Student: The target is a response regulatory domain-containing protein from Pseudomonadota.

Target sequence: MDTTGMPFDVLIVEDNFIIGLDTEMILRDLGVASVRLATDASAALRAIDAQLPDFALIDVDLGNSSGYEVAAILAQRDVPFAFATGYAELQAPPPLLRGARIVGKPYTIDSLRNLLTRAK

Starting minibinder: PPSAMEEFLAIVRRRAGADGDPEGAARRIREDEGQILAAFDRFFRPKLPPEEYERYRAELAREL

The two are predicted to dock like this:
């Protein structure tokens, strides 16, 4: 985290182009200096290997792979993260998500601000 | 230094994957042009003087 309490480098794991664009714009408005995108779990794991992020926002439903694999690696590395989820999972999250930070899509600046200011 | 439009367009192109797949990126941008312009409006209209905003908005529409 930098001196403002915002994480310096945030990894977004999201395969939807417009959602990813909106998310990056919100994060930049909040003062996040570095925003990286991974469109699937393999790309996310490569990004983590290249540079450990300060926070990760992981879509729970990534195409041919699960965001849970990415989350498990981040948990092993003590990197704070949150799952992004749609309406159904927000209402009744599966047991694997219990205790995890969860944010609903679509995001607002306030929902992401609250998420990031409570990171670690 | 890059303008607000140039910085936004660079983000759009990076998100679309232009470095690795320029033809696919161009297609994604064309398909979502309206939503991309709406994102520019949402994030930059409150930050720029009105004349500057309208100029960059028009330029962005031409560049997409």

All structures here, and all verdicts on whether binding rises, falls or holds, are computed rather than measured.

In the binder's second helix, Phe43 rests against the target's Met25 and Ile26. Is Phe43Ile predicted to weaken the interaction?

Tutor: Yes, the modelled interaction weakens. The design has no reliable pose, so its contacts are unknown. Isoleucine is still hydrophobic, but it is shorter and branches near the backbone, so it may not cover those two residues as a flat ring does.

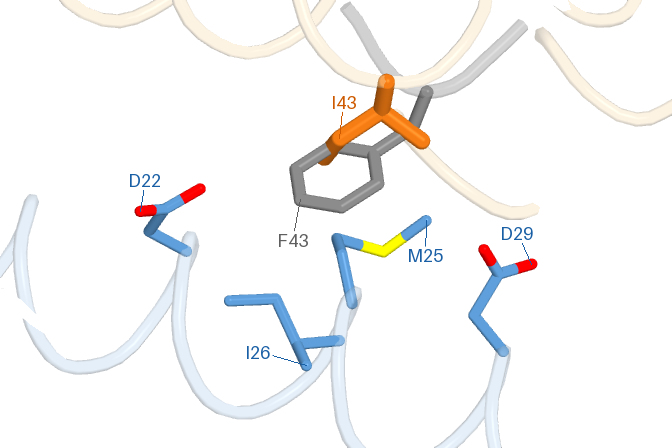
Phe43Ile near the target's Asp22, Met25, Ile26 and Asp29, with the old side chain gray, the new one orange and target residues blue. In every panel, a dashed line is a polar contact in that particular model; the text counts only contacts that most of the models share.

Student: How does Phe43Leu look for binding, replacing the same ring beside the target's Met25 and Ile26?

Tutor: Poor; predicted binding deteriorates, again without a trustworthy pose. Leucine branches farther out than isoleucine, so branching alone is an unlikely explanation. The patch seems to favor phenylalanine's size and shape.

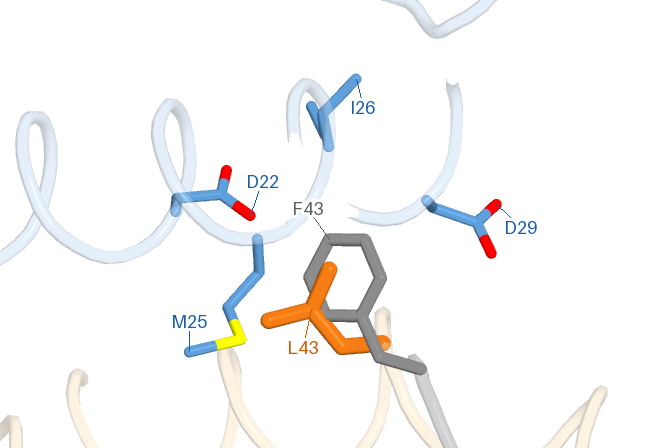
Phe43Leu with the target's Asp22, Met25, Ile26 and Asp29.

Student: Val12, in the binder's first helix, touches the target's Leu21. Is the Val12Met variant predicted to be the better binder?

Tutor: No, predicted worse, and its placement is uncertain. Methionine is longer and more flexible, and may be hard to accommodate where compact valine already reaches the target.

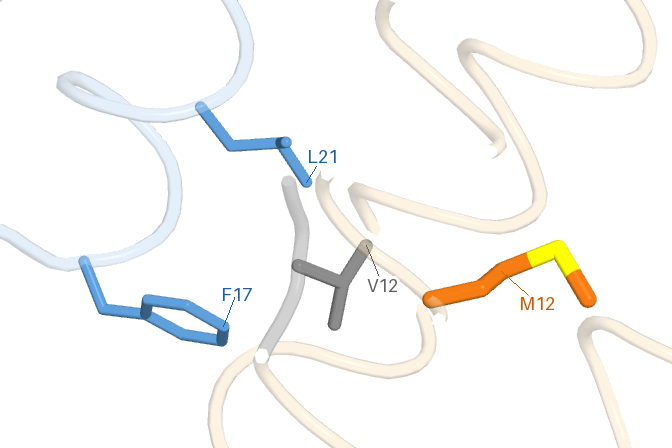
Val12Met overlaid on the earlier pose, with the target's Phe17 and Leu21.

Student: Arg42, in the binder's second helix, forms a salt bridge with the target's Asp22. Tag the prediction for Arg42Asn with one of: better, worse, tie.

Tutor: Worse. No dependable pose emerges. Asparagine is neutral and much shorter, so losing the charge pair is the likely cost.

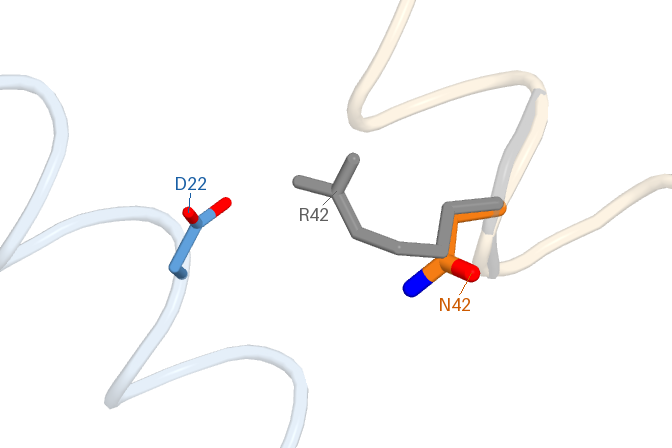
Arg42Asn overlaid on the earlier pose, with the target's Asp22.

Student: Back to the binder's Val12, against the target's Leu21. If I dropped Val12Ile from the panel, would I miss a better binder?

Tutor: No, drop it; predicted binding declines sharply, and the pose is unresolved. Isoleucine adds just one carbon. Since methionine also loses, I infer that there is little spare room, though that does not explain why the smaller addition costs more.

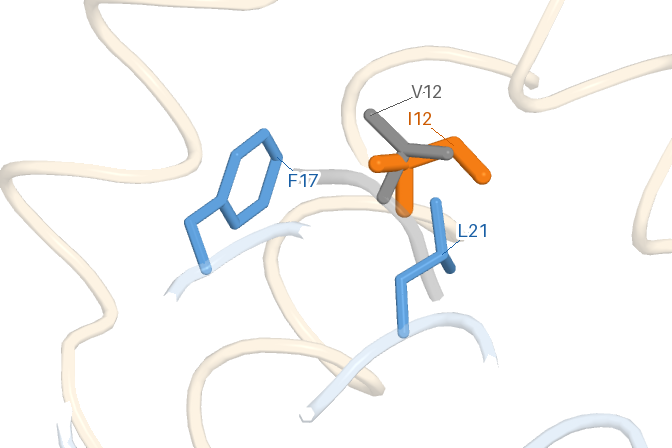
Val12Ile overlaid on the earlier pose, with the target's Phe17 and Leu21.

Student: Lys47, in the binder's second helix, makes a salt bridge to the target's Asp29. Does Lys47Phe improve affinity?

Tutor: No, predicted affinity drops, with no convincing pose. The edit removes a positive charge and offers a nonpolar ring to a carboxylate, probably a poor exchange. The starting design remains the current lead.

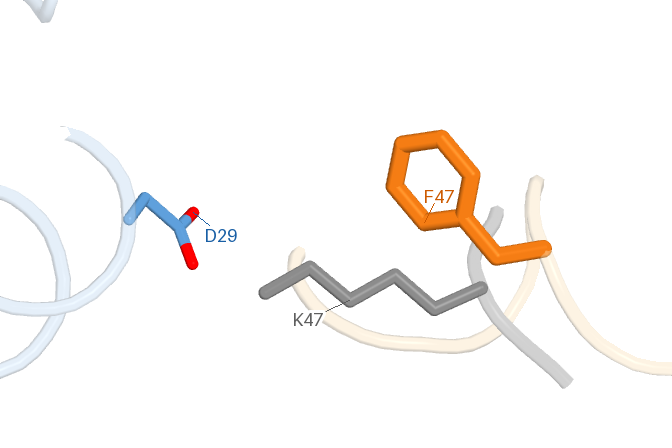
Lys47Phe overlaid on the earlier pose, with the target's Asp29.

Student: Arg15, in the binder's first helix, lies against the target's Phe17, Gly20, Glu24 and Leu37, and forms a salt bridge with Glu24. Is Arg15Tyr expected to weaken the interaction?

Tutor: No, the modelled interaction tightens, and this design becomes the current lead. Tyr15 keeps all four neighbors, adds the target's Leu21, and replaces the salt bridge with a hydrogen bond to Glu24. The ring plausibly suits these largely nonpolar surroundings while the side chain still offers the acid a polar partner.

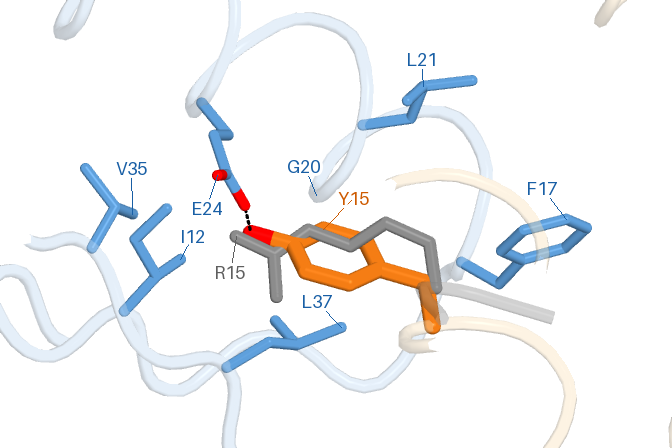
Arg15Tyr with the target's Phe17, Gly20, Leu21, Glu24 and Leu37 among its neighbors.

Student: Ile36, in the second helix of the current lead, contacts the target's Phe17. How does Ile36Lys look for binding?

Tutor: Very poor; predicted binding deteriorates greatly, and the binder cannot be placed with confidence. Lysine probably disrupts a hydrophobic contact by bringing a charge to a place where shedding its surrounding water is costly.

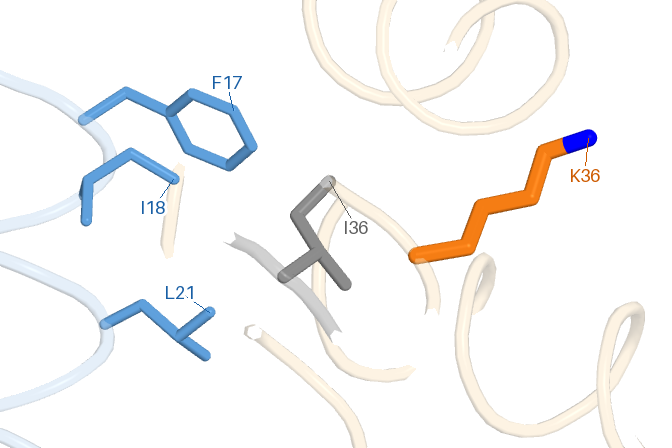
Ile36Lys overlaid on the earlier pose, with the target's Phe17, Ile18 and Leu21.

Student: With Tyr15 in place, the binder's Phe43 still sits on the target's Met25 and Ile26. Is Phe43Leu predicted to be the better binder here?

Tutor: No, predicted far worse than the current lead, with no reliable pose. Leucine loses in both backgrounds, which strengthens the inference that this patch needs the ring's broad surface.

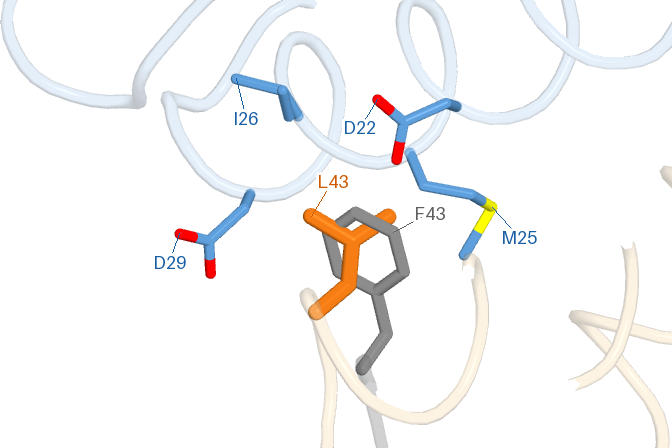
Phe43Leu in the Tyr15 design, with the target's Asp22, Met25, Ile26 and Asp29.

Student: Lys47Tyr replaces the binder's lysine that pairs with the target's Asp29. Tag the prediction: better, worse or tie.

Tutor: Worse, by a wide margin, and the pose is uncertain. Tyrosine can donate a hydrogen bond, but like phenylalanine it is bulky and uncharged. Both results suggest that Asp29 prefers a flexible, positive partner.

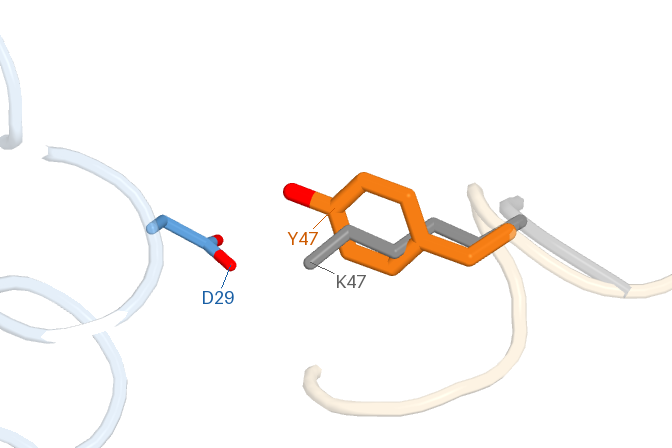
Lys47Tyr overlaid on the earlier pose, with the target's Asp29.

Student: The binder's Tyr15 touches the target's Phe17, Gly20, Leu21, Glu24 and Leu37, and hydrogen-bonds to Glu24. Would dropping Tyr15Ile mean missing a better binder?

Tutor: No, drop it; predicted binding declines steeply, and no pose is convincing. Unlike arginine and tyrosine, isoleucine has no polar group to offer Glu24. That may be the problem, although its branched shape could also fit badly.

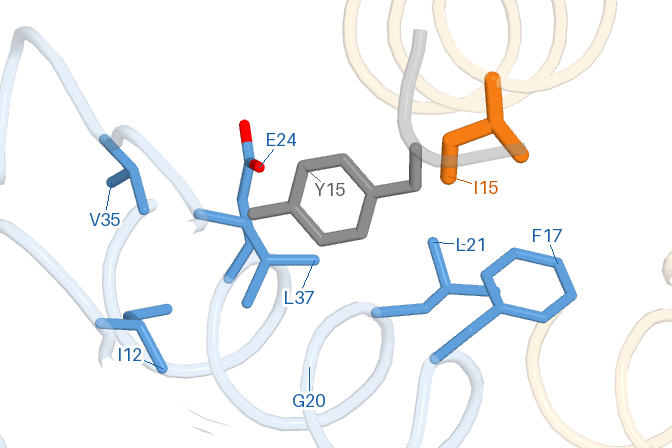
Tyr15Ile overlaid on the earlier pose, with the target's Phe17, Gly20, Leu21, Glu24 and Leu37.

Student: Ala39, in the binder's second helix, only grazes the target's Leu21 and Asp22. Does Ala39Ile improve affinity?

Tutor: Yes, predicted affinity improves greatly, and the current lead now carries Arg15Tyr + Ala39Ile. Ile39 settles against both target residues. Elsewhere, the binder's Ile36 gains contact with the target's Leu21, and its Phe43 with the target's Asp29. The larger side chain probably fills a gap left by alanine and helps the helix seat more closely.

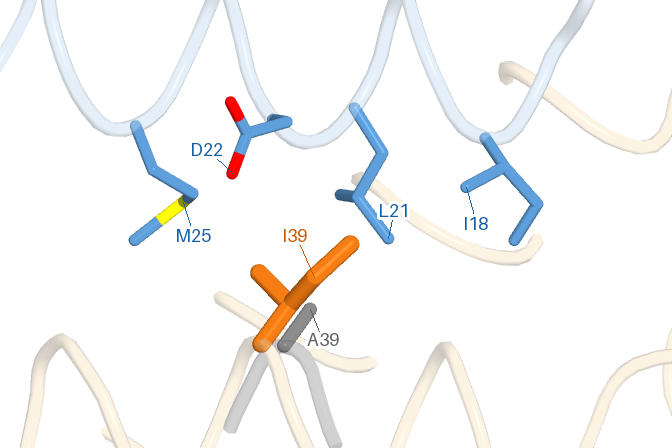
Ala39Ile with the target's Ile18, Leu21, Asp22 and Met25.

Student: The binder's Ile39 now nestles against the target's Leu21 and Asp22. Is Ile39Trp predicted to weaken the interaction?

Tutor: Yes, the modelled interaction weakens severely, leaving no dependable pose. The space seems to have a definite size: alanine underfills it, isoleucine fits, and tryptophan's double ring probably pushes the helices apart.

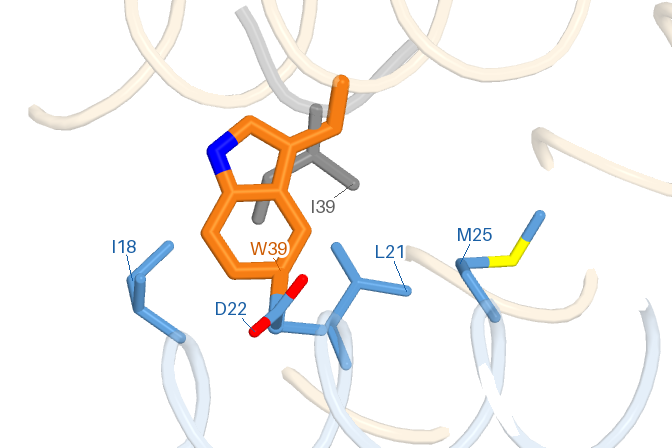
Ile39Trp with the target's Ile18, Leu21, Asp22 and Met25.

Student: Tyr53, in the binder's third helix, has no lasting contact with the target. How does Tyr53Phe look for binding?

Tutor: Unremarkable, with predicted binding about the same, so the edit is not carried forward. Phe53 also stays clear of the target, which is presumably why removing the hydroxyl matters little. The contact between the binder's Ile36 and the target's Leu21 disappears without evident cost.

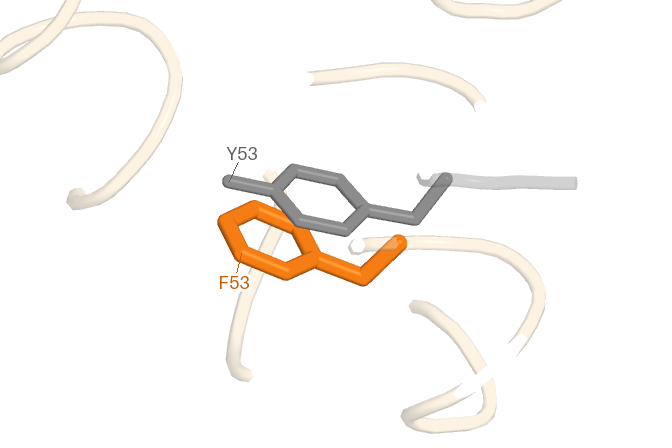
Tyr53Phe, with no target residue close enough to be drawn.

Student: Gln35, in the binder's second helix, leans on the target's Ile18. Is the Gln35Arg variant predicted to be the better binder?

Tutor: No, predicted comparable, and the current lead keeps Gln35. Arg35 also touches Ile18 but finds no salt bridge, so the carbon stretch of either side chain may be all that this contact uses. The binder's Ile11 loses contact with the target's Glu24, and its Ile36 with the target's Leu21, with little net effect.

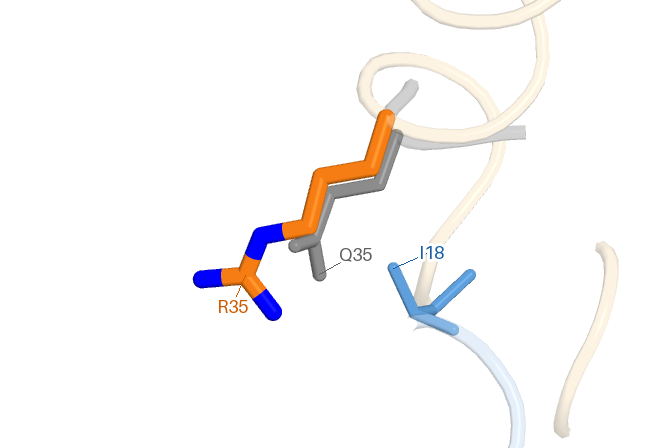
Gln35Arg with the target's Ile18.

Student: The binder's Tyr15 spans the target's Phe17, Gly20, Leu21, Glu24 and Leu37, with its hydrogen bond to Glu24. Tag the prediction for Tyr15Asn: better, worse or tie.

Tutor: Better, so it becomes the current lead. Asn15 rests against only Phe17 and Leu37 but keeps the hydrogen bond to Glu24. New contacts appear elsewhere: the binder's Ile11 with the target's Met25, its Ala18 with the target's Leu37, and its Arg28 with the target's Phe17. The smaller residue may let its neighbors approach more closely. Arginine, tyrosine and asparagine all engage Glu24, whereas the isoleucine side chain cannot bond to it, so a polar partner seems more important than bulk.

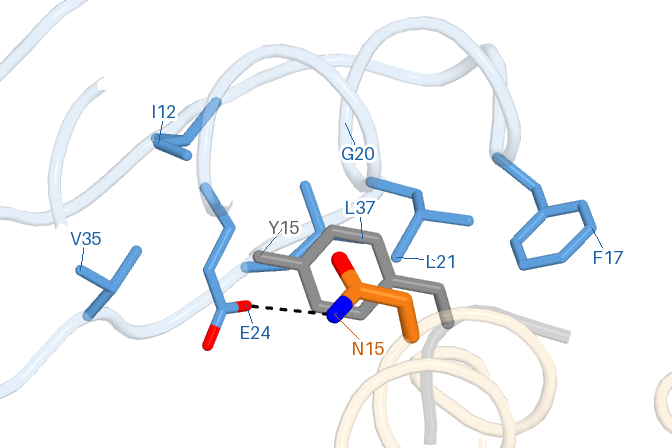
Tyr15Asn with the target's Phe17, Gly20, Leu21, Glu24 and Leu37 among its neighbors.

Student: Which design is best overall?

Tutor: The one carrying Arg15Asn + Ala39Ile relative to the start. It is predicted to bind far better than the starting design, and its modelled interface is confident.

Final sequence: PPSAMEEFLAIVRRNAGADGDPEGAARRIREDEGQILAIFDRFFRPKLPPEEYERYRAELAREL

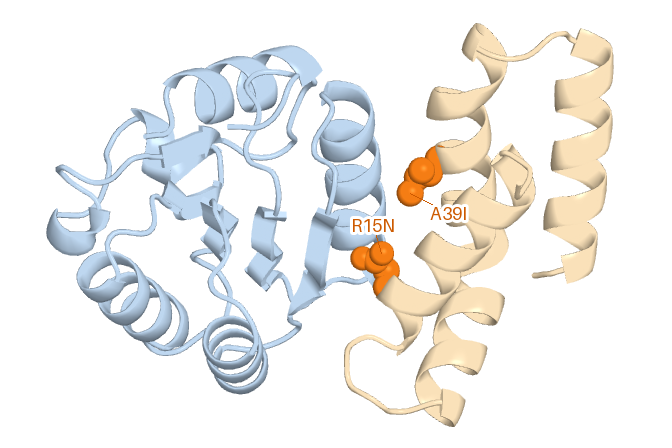
The final complex, with the target pale blue, the binder pale orange and the side chains that differ from the start as orange spheres.

Student: What does this target want from a binder?

Tutor: The predictions favor closely fitted hydrophobic side chains over the target's Phe17, Leu21, Met25 and Ile26. On the binder, that means compact valine at 12, isoleucine at 36 and 39, and phenylalanine at 43. The binder's Phe8, Ile11 and Phe44 also cover this surface, though no edit tests them.

They also favor partners for the target's acids: Arg42 for Asp22, Lys47 for Asp29, and a hydrogen-bond donor at binder position 15 for Glu24. Asparagine does best there, though it is modelled only alongside Ile39. The binder's Arg14, also untested, forms a salt bridge with Glu24. Binder positions 35 and 53 tolerate the single edit tried at each.

The predictions argue against enlarging the binder's Val12, putting a charge at 36, leaving 39 as small as alanine or making it as large as tryptophan, and trading the ring at 43 for leucine or isoleucine. They likewise disfavor removing the positive charge at 42 or 47, or leaving position 15 with no polar group for the target's Glu24.